Client: A phenylalanine on one of the target's helices stands out, in a site that also holds a glycine-rich loop and several arginines. The target is an acylphosphatase from Bacillaceae: MAKLHAHMIISGRVQGVGFRFTTLQLADKYGITGWVRNLPDSTVEIEAEGKAEQLYQFIDQIKAGPSRVAKVRNVELSISDQLINYRTFNLKH

The binder is a nanobody, numbered sequentially along its chain, and starts as: QVQLVESGGGLVQPGGSLRLSCAASGFTLSSYYMYWVRQAPGKGPEWLSHMDGEDGSTKYTDSVKGRFTISRDNAKNTLYLQMNSLKPDDTAVYYCVAESERENGKMYWGQGTQVTVSS

This is the structural model for those sequences.
């Protein structure tokens, strides 16, 4: 199954609530590479690459709120077949 | 001033156990997301375990699940990591980390405590 690239901007109660750690765990679970970071405007930015089926499952879990107190209000999602070819999934500054 | 001070590291044989402590000052543990993170020589940080400050629920990475237990004592404002069945691959500096919601996810790190697993 072909790999896809996803870029997400996540709005809601998403900073300081364990969101980035649970994103790391989800990425490992679904074989996703890329990164997650907090932005100054209180959103979370994710770059994610993986096999299409696993990538969409990862995105669905992010939309559902990956931690108990995180409340995802909106996800701005862009999908592309142009890969960066990330090798790991990391916290980014 | 937020401070985190780890202790309890040391040299231990494979199969042994250690309990790490993280004494917190300047904040209340139950108000923060707390983490244990380790860094082995020449490797990036590995985020091992996390405790939700409000309800105390925990999560673990697969490499330590079943062997390590995160816990806290709110009266002592101290976080713990019980490490059982230690392996040479567990050799690293172990850090306690606090994530602040009020400061948009700013993370406060302790100085680290060395754990060495070697026969």
């Amino acid at each position: 199954m072909a790999k896809l690239h996803a870029h997400m901007i996540i709005s809601g109660r998403v900073q300081g609530v364990g969101f980035r750690f649970t994103t790391l765990q989800l990425a490992d679970k679904y074989g996703i590479t890329g990164w997650v970071r907090n932005l100054p405007d209180s959103t979370v930015e994710i770059e994610a690459e993986g096999k299409a089926e696993q990538l969409y499952q990862f995105i669905d879990q992010i939309k559902a709120g990956p931690s108990r107190v995180a409340k995802v209000r909106n996800v701005e999602l862009s999908i592309s077949d142009q890969l960066i070819n990330y090798r790991t999934f990391n916290l980014k500054h | 001033q937020v401070q985190l001070v780890e202790s309890g590291g040391g040299l231990v044989q494979p199969g042994g156990s250690l309990r790490l402590s993280c004494a917190a000052s300047g904040f209340t543990l139950s108000s923060y997301y707390m983490y244990w993170v380790r860094q082995a020589p020449g490797k990036g940080p590995e985020w091992l375990s996390h405790m939700d400050g409000e309800d105390g629920s925990t999560k673990y990475t697969d490499s330590v699940k079943g062997r390590f237990t995160i816990s806290r004592d709110n009266a002592k404002n101290t976080l713990y990591l019980q490490m059982n069945s230690l392996k040479p691959d567990d050799t690293a500096v172990y850090y306690c980390v606090a994530e602040s919601e009020r400061e948009n996810g700013k993370m406060y790190w302790g100085q680290g405590t060395q754990v060495t697993v070697s026969s």

Consultant: Every structure and every verdict on binding here comes from computation, with no experiment behind it. That phenylalanine is the target's Phe21. Substitutions are always in the binder, and each variant is compared with the incumbent, the best design so far.

Client: What does D52Y do? Asp52, in CDR2, forms a salt bridge with the target's Arg68.

Consultant: The variant ranks far lower and has no reliable pose. In this starting context, the ring may not make up for the lost charge pair.

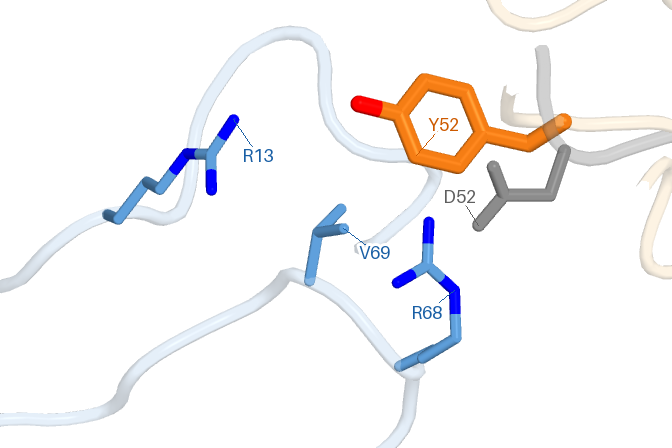
D52Y laid onto the earlier pose near Arg13, Arg68 and Val69, with the old side chain gray, the new one orange and target residues blue. Dashes in these pictures mark polar contacts in a single prediction; only those that persist from model to model count as bonds in the text.

Client: And Y33L/Y35H in CDR1? Tyr33 rests on the target's Val17, Gly18 and Val69, and Tyr35 on its Phe21.

Consultant: Predicted affinity rises, making this the incumbent. Leu33 keeps only Val17, while His35 stays on Phe21. The binder's Val37 now reaches Phe21 and its Glu99 hydrogen-bonds to the Val17 backbone, though its Glu54 loses Arg68. Smaller side chains may let the surfaces settle together, but neither substitution can be credited alone.

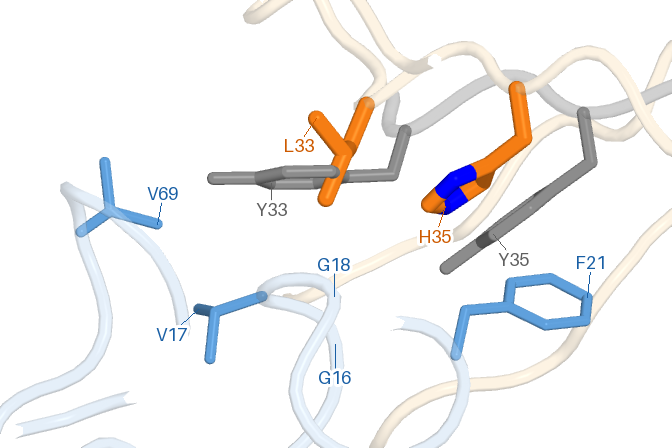
Y33L/Y35H with the target's Val17, Gly18, Phe21 and Val69.

Client: How about L33S/S100N? Leu33 lies against the target's Val17, and Ser100, in CDR3, grazes its Gly16.

Consultant: It ranks much worse, with no trustworthy pose. Removing the hydrophobic cover from Val17 is a plausible cause, though the pair cannot establish that.

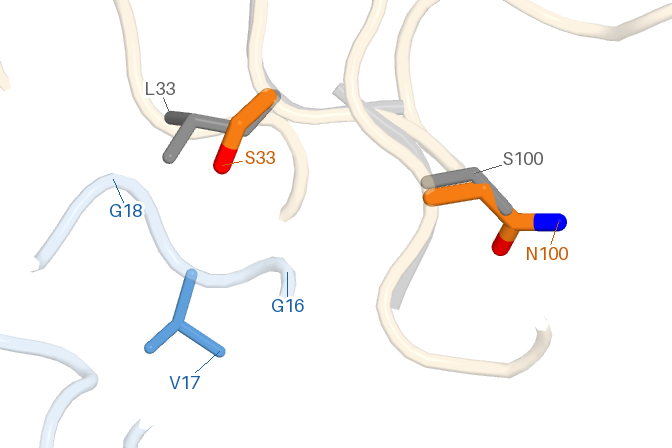
L33S/S100N beside the target's Gly16, Val17 and Gly18.

Client: What about D52Y on this incumbent, where Asp52 only brushes the target's Arg68 and Val69?

Consultant: Here it is superior by the score and is carried forward. Tyr52 packs against both residues and hydrogen-bonds to the Val17 backbone. There is no longer a salt bridge to sacrifice, and the smaller CDR1 residues may leave room for the ring. The same substitution can fare very differently with different neighbors.

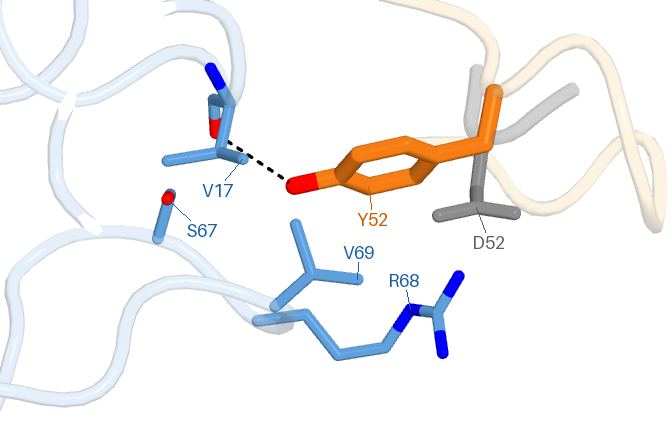
D52Y with the target's Val17, Arg68 and Val69.

Client: Take L33F/Y52E, which replaces the leucine on the target's Val17 and the tyrosine on its Arg68 and Val69.

Consultant: Predicted affinity falls. Phe33 spreads over Val17, Gly18 and Val69, and Glu52 gains a salt bridge and a backbone hydrogen bond with Arg68, yet the binder's Glu99 loses its bond to Val17. Perhaps the aromatic ring fits better at position 52 than at 33.

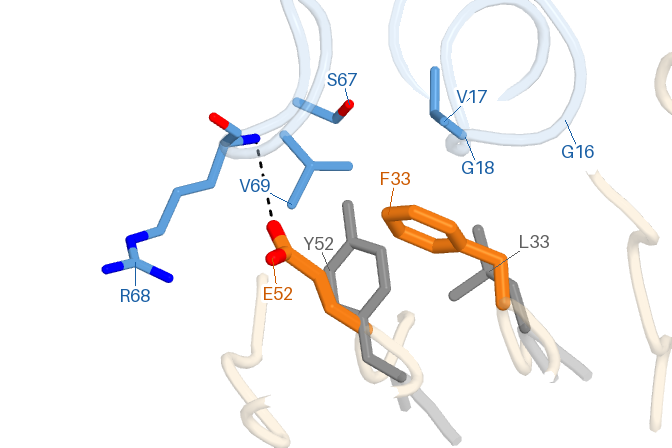
L33F/Y52E among the target's Val17, Gly18, Arg68 and Val69.

Client: And S57Y? Ser57, in CDR2, hydrogen-bonds to the target's Arg68.

Consultant: The ranking hardly moves, so Ser57 stays. Tyr57 packs against Arg68 instead, apparently an even trade.

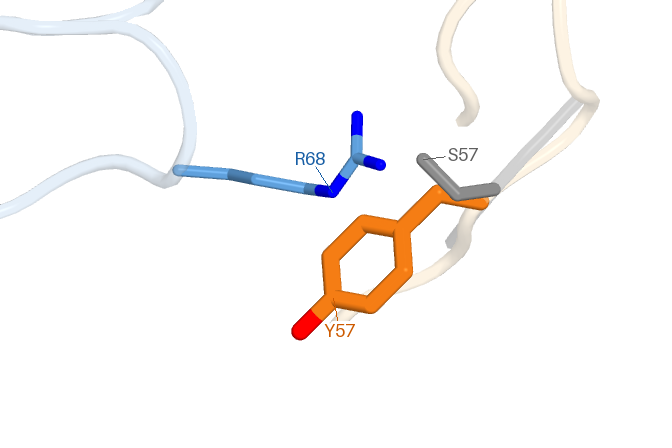
S57Y next to the target's Arg68.

Client: What happens with S100G/G105L in CDR3? Ser100 skims the target's Gly16, and the Gly105 backbone hydrogen-bonds to its Arg20.

Consultant: The variant is far inferior by the score. Both contacts survive, but the binder's Glu101 stops packing on Gly16 and Val17, and its Trp47 leaves Thr22. Moving a glycine may reshape CDR3, since glycine allows backbone angles that other residues resist.

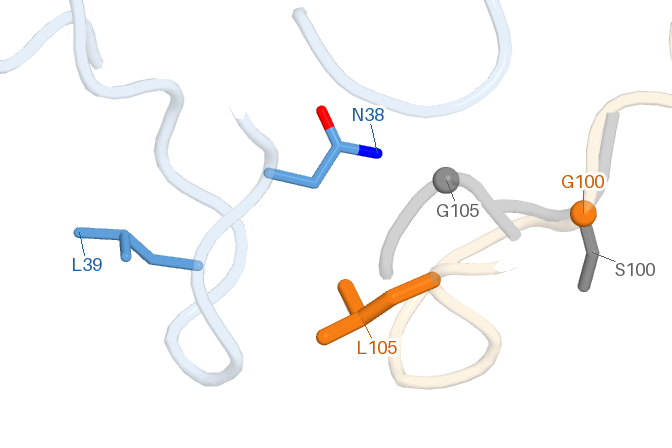
S100G/G105L near the target's Asn38 and Leu39, with the old binder laid onto the new pose.

Client: And Y52W/G105S? Tyr52 touches the target's Val17, Arg68 and Val69, while Gly105 has that bond to Arg20.

Consultant: Predicted affinity falls sharply. Trp52 packs on Val17 and Val69 but loses Arg68 and the hydrogen bond. Ser105 exchanges Arg20 for bonds to Asn38 and the Gly16 backbone. Either change could be responsible.

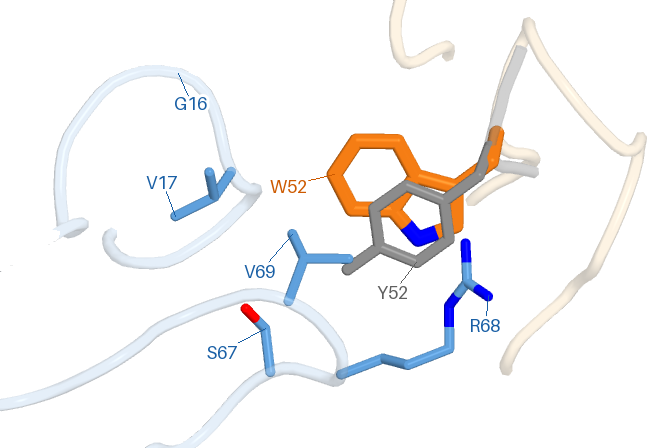
Y52W near the target's Val17, Arg68 and Val69.

Client: How does H35Y/E101L fare? His35 sits on the target's Phe21; Glu101, in CDR3, pairs with its Arg13 and packs on Gly16 and Val17.

Consultant: It ranks far lower. Leu101 retains only Gly16. Tyr35 still meets Phe21, but the binder's Val37 loses that ring and its Trp47 shifts toward Leu24 and Leu91. The missing salt bridge and the altered packing are both suspects.

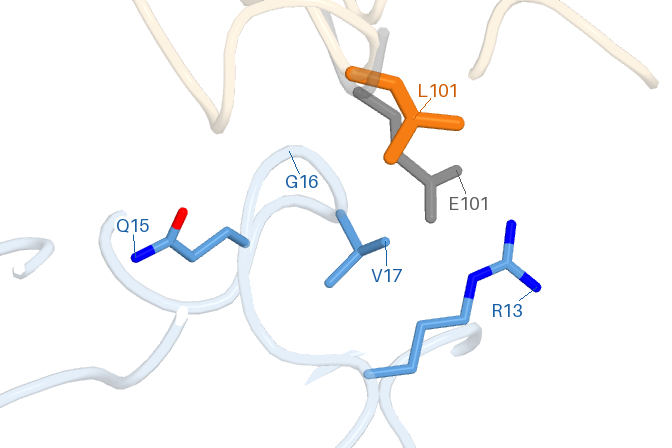
E101L with the target's Arg13, Gly16 and Val17.

Client: What about G105D alone, at the glycine whose backbone bonds to the target's Arg20?

Consultant: That ranks much worse. Asp105 makes only glancing contact with Arg20 and Asn38, and the binder's Glu99 loses its bond to the Gly16 backbone. Even a charge complementary to arginine seems unable to replace glycine's small size or flexibility.

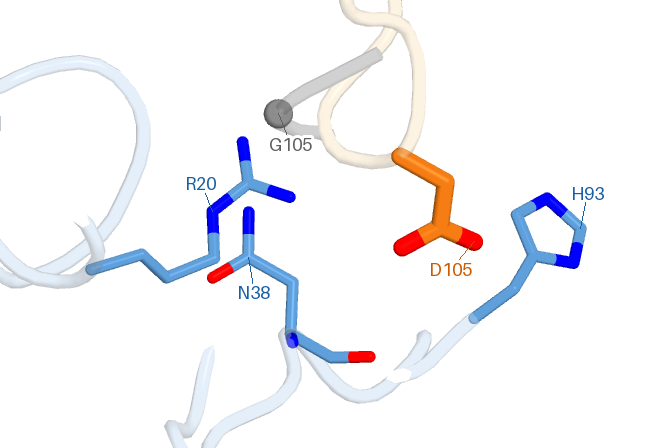
G105D near the target's Arg20, Asn38 and His93, with the old binder laid onto the new pose.

Client: And S100N by itself, where serine just grazes the target's Gly16?

Consultant: It is level by the score and is not kept. Asn100 is equally peripheral. The binder's Glu99 loses bonds to Gly16 and Val17, while gains such as a Glu101 backbone bond to Gly16 may compensate. This points to L33S in the earlier pair, although the background differs.

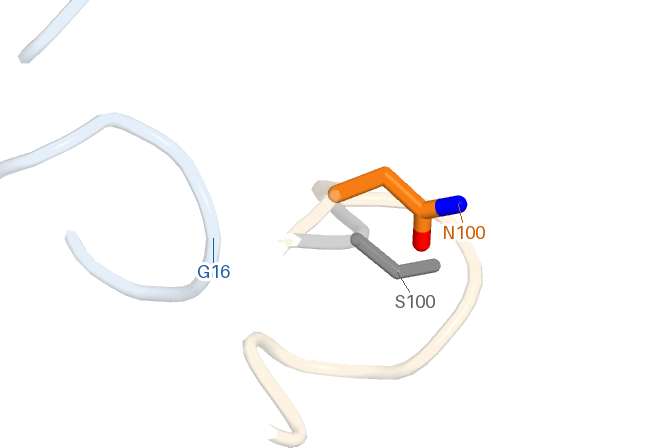
S100N beside the target's Gly16.

Client: Y52F removes a hydroxyl. Tyr52 bonds to the target's Val17 backbone and packs on Arg68 and Val69. What follows?

Consultant: Predicted affinity is essentially unchanged, and tyrosine remains. Phe52 keeps the packing without the hydrogen bond, which suggests that the ring does most of the work.

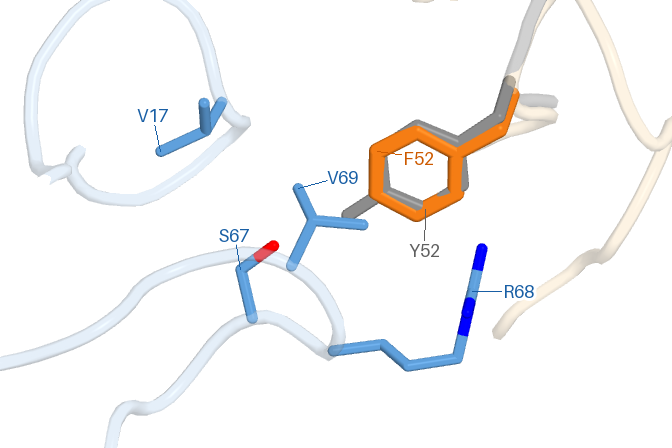
Y52F with the target's Val17, Arg68 and Val69.

Client: Consider E101L/N104F. Glu101 engages the target's Arg13, Gly16 and Val17, and the backbone of Asn104, also in CDR3, bonds to its Asn38.

Consultant: The pair is far inferior by the score. Phe104 preserves that bond and adds packing on Pro40, but Leu101 scarcely reaches Gly16. Losing the Arg13 salt bridge is a likely cost, though it is not isolated.

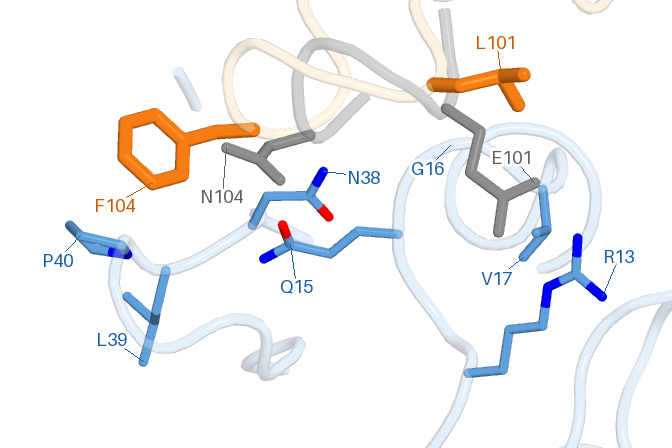
E101L/N104F near the target's Arg13, Gly16, Asn38 and Pro40.

Client: What of H35L, at the histidine lying against the target's Phe21?

Consultant: Predicted affinity falls steeply. Leu35 still packs on Phe21, so the contacts do not explain it. Histidine's flat shape or polarity may matter.

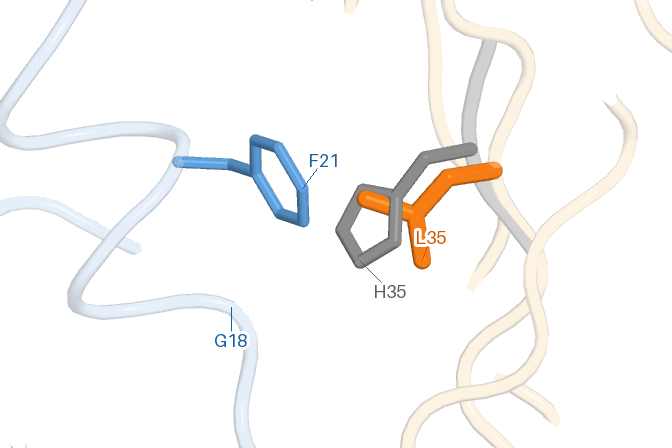
H35L with the target's Gly18 and Phe21.

Client: And L33E/K59R? Leu33 covers the target's Val17, and Lys59, in CDR2, hydrogen-bonds to its Pro66 backbone.

Consultant: This ranks far worse. Both new residues keep those contacts, though the binder's Trp47 loses Thr22. A carboxylate against hydrophobic Val17 may be costly because it must shed water, but the two effects are entangled.

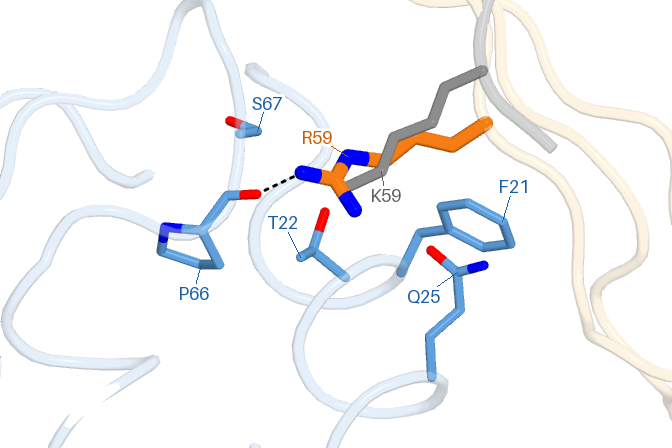
K59R near the target's Thr22, Gln25 and Pro66.

Client: How does G105S do alone, given Gly105's backbone bond to the target's Arg20?

Consultant: It ranks much lower. Ser105 loses the bond and only skims Gln15, Arg20 and Asn38. Even a small side chain seems unwelcome, which could account for Y52W/G105S without implicating tryptophan.

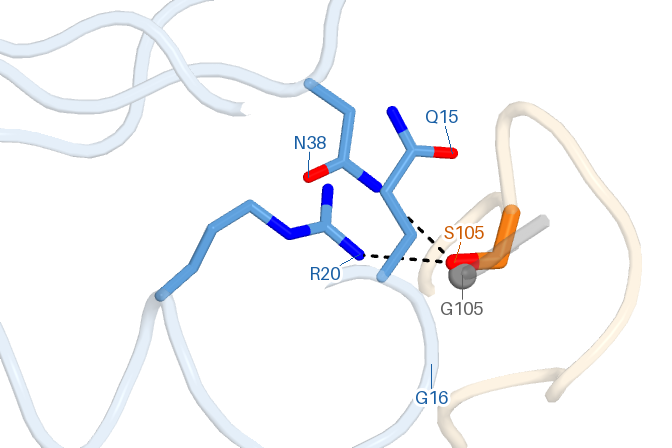
G105S among the target's Gln15, Gly16, Arg20 and Asn38.

Client: What about H35Y/E101V? His35 contacts the target's Phe21, and Glu101 its Arg13, Gly16 and Val17.

Consultant: Predicted affinity falls a long way. Val101 keeps just Gly16, and Tyr35 stays on Phe21. The binder's Val37 and Trp47 rearrange as in H35Y/E101L, suggesting that tyrosine drives that shift, but the salt bridge is again lost too.

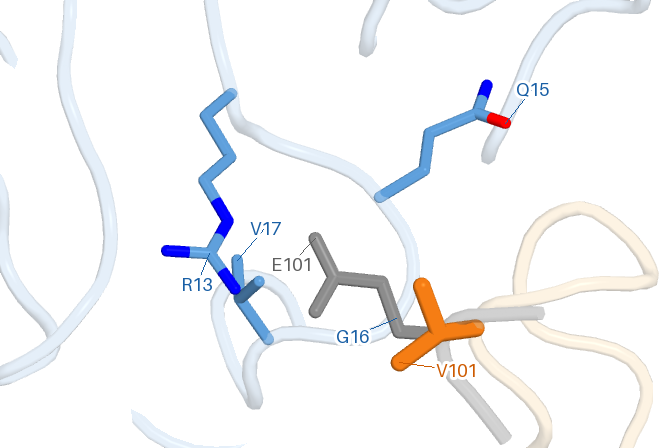
E101V with the target's Arg13, Gly16 and Val17.

Client: And K59R/M107E? Lys59 bonds to the target's Pro66 backbone, and Met107, in CDR3, packs on its Arg20 and Phe21.

Consultant: This ranks higher and becomes the incumbent. Arg59 hydrogen-bonds to Gln25, and Glu107 forms a salt bridge with Arg20. The binder's Glu99 gains packing on Phe21 but loses its Val17 bond, and its Asn104 lets go of Asn38. A second acid at Arg20 plausibly helps, though Arg59 may contribute.

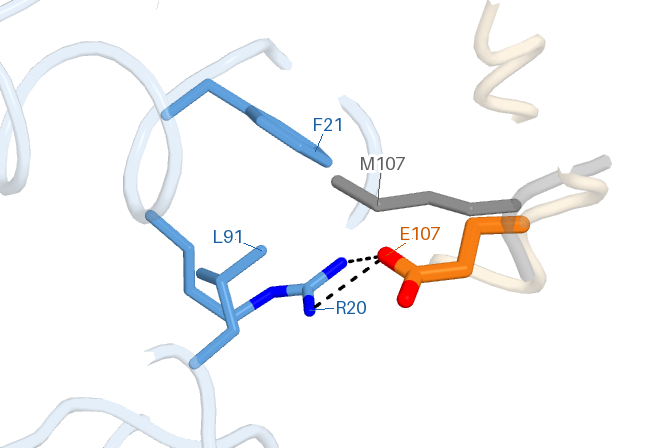
M107E beside the target's Arg20, Phe21 and Leu91.

Client: How about V97F/E99S in CDR3? Both residues touch the target's Phe21, and Glu99 also pairs with Arg20 and bonds to the Gly16 and Gly18 backbone.

Consultant: It is far inferior by the score, and no dependable pose emerges. Serine is probably too short to replace glutamate's network, and phenylalanine may crowd Phe21.

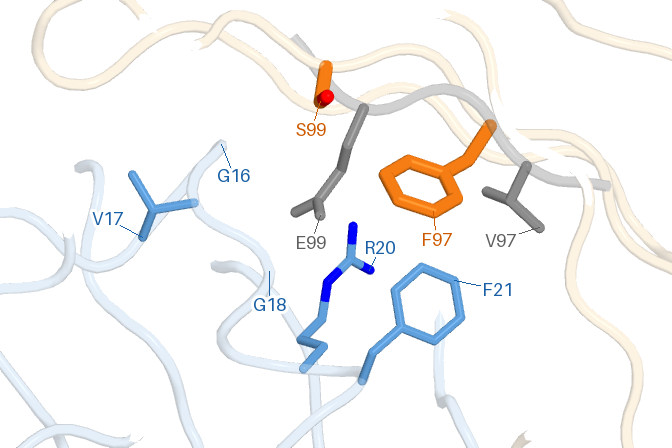
V97F/E99S near the target's Gly16, Gly18, Arg20 and Phe21.

Client: Which design leads overall?

Consultant: The one carrying Y33L/Y35H/D52Y/K59R/M107E, which ranks far higher than the start and has a confidently predicted interface. Its sequence is: QVQLVESGGGLVQPGGSLRLSCAASGFTLSSYLMHWVRQAPGKGPEWLSHMYGEDGSTRYTDSVKGRFTISRDNAKNTLYLQMNSLKPDDTAVYYCVAESERENGKEYWGQGTQVTVSS

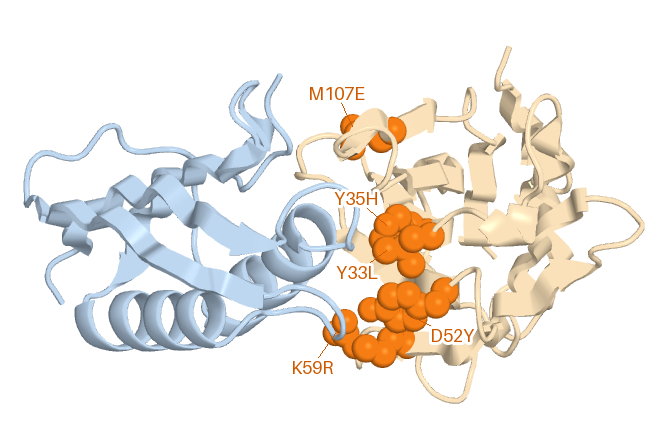
The final complex, with the target pale blue, the binder pale orange and side chains that differ from the start as orange spheres.

Client: So what does this target want from a binder?

Consultant: The predictions favor enclosing the target's Phe21 with His35, Val37, Trp47, Val97 and Trp109, and covering its Val17 with a moderate hydrophobe such as Leu33. In that setting, they favor tyrosine or phenylalanine at binder position 52, against the target's Arg68 and Val69.

They also favor acids facing the arginines: Glu101 at Arg13, Asp55 at Arg68, and Glu99 and Glu107 at Arg20, with Glu99 also holding the glycine-rich loop's backbone. Arg59 reaches the target's Gln25. None of these is isolated by a single substitution, so their individual worth is inferred.

The clearest things to avoid are a side chain at binder position 105 and leucine at 35. Paired substitutions also argue against serine or glutamate at 33 and against removing the acids at 99 and 101, while positions 57 and 100 tolerate the single changes tried.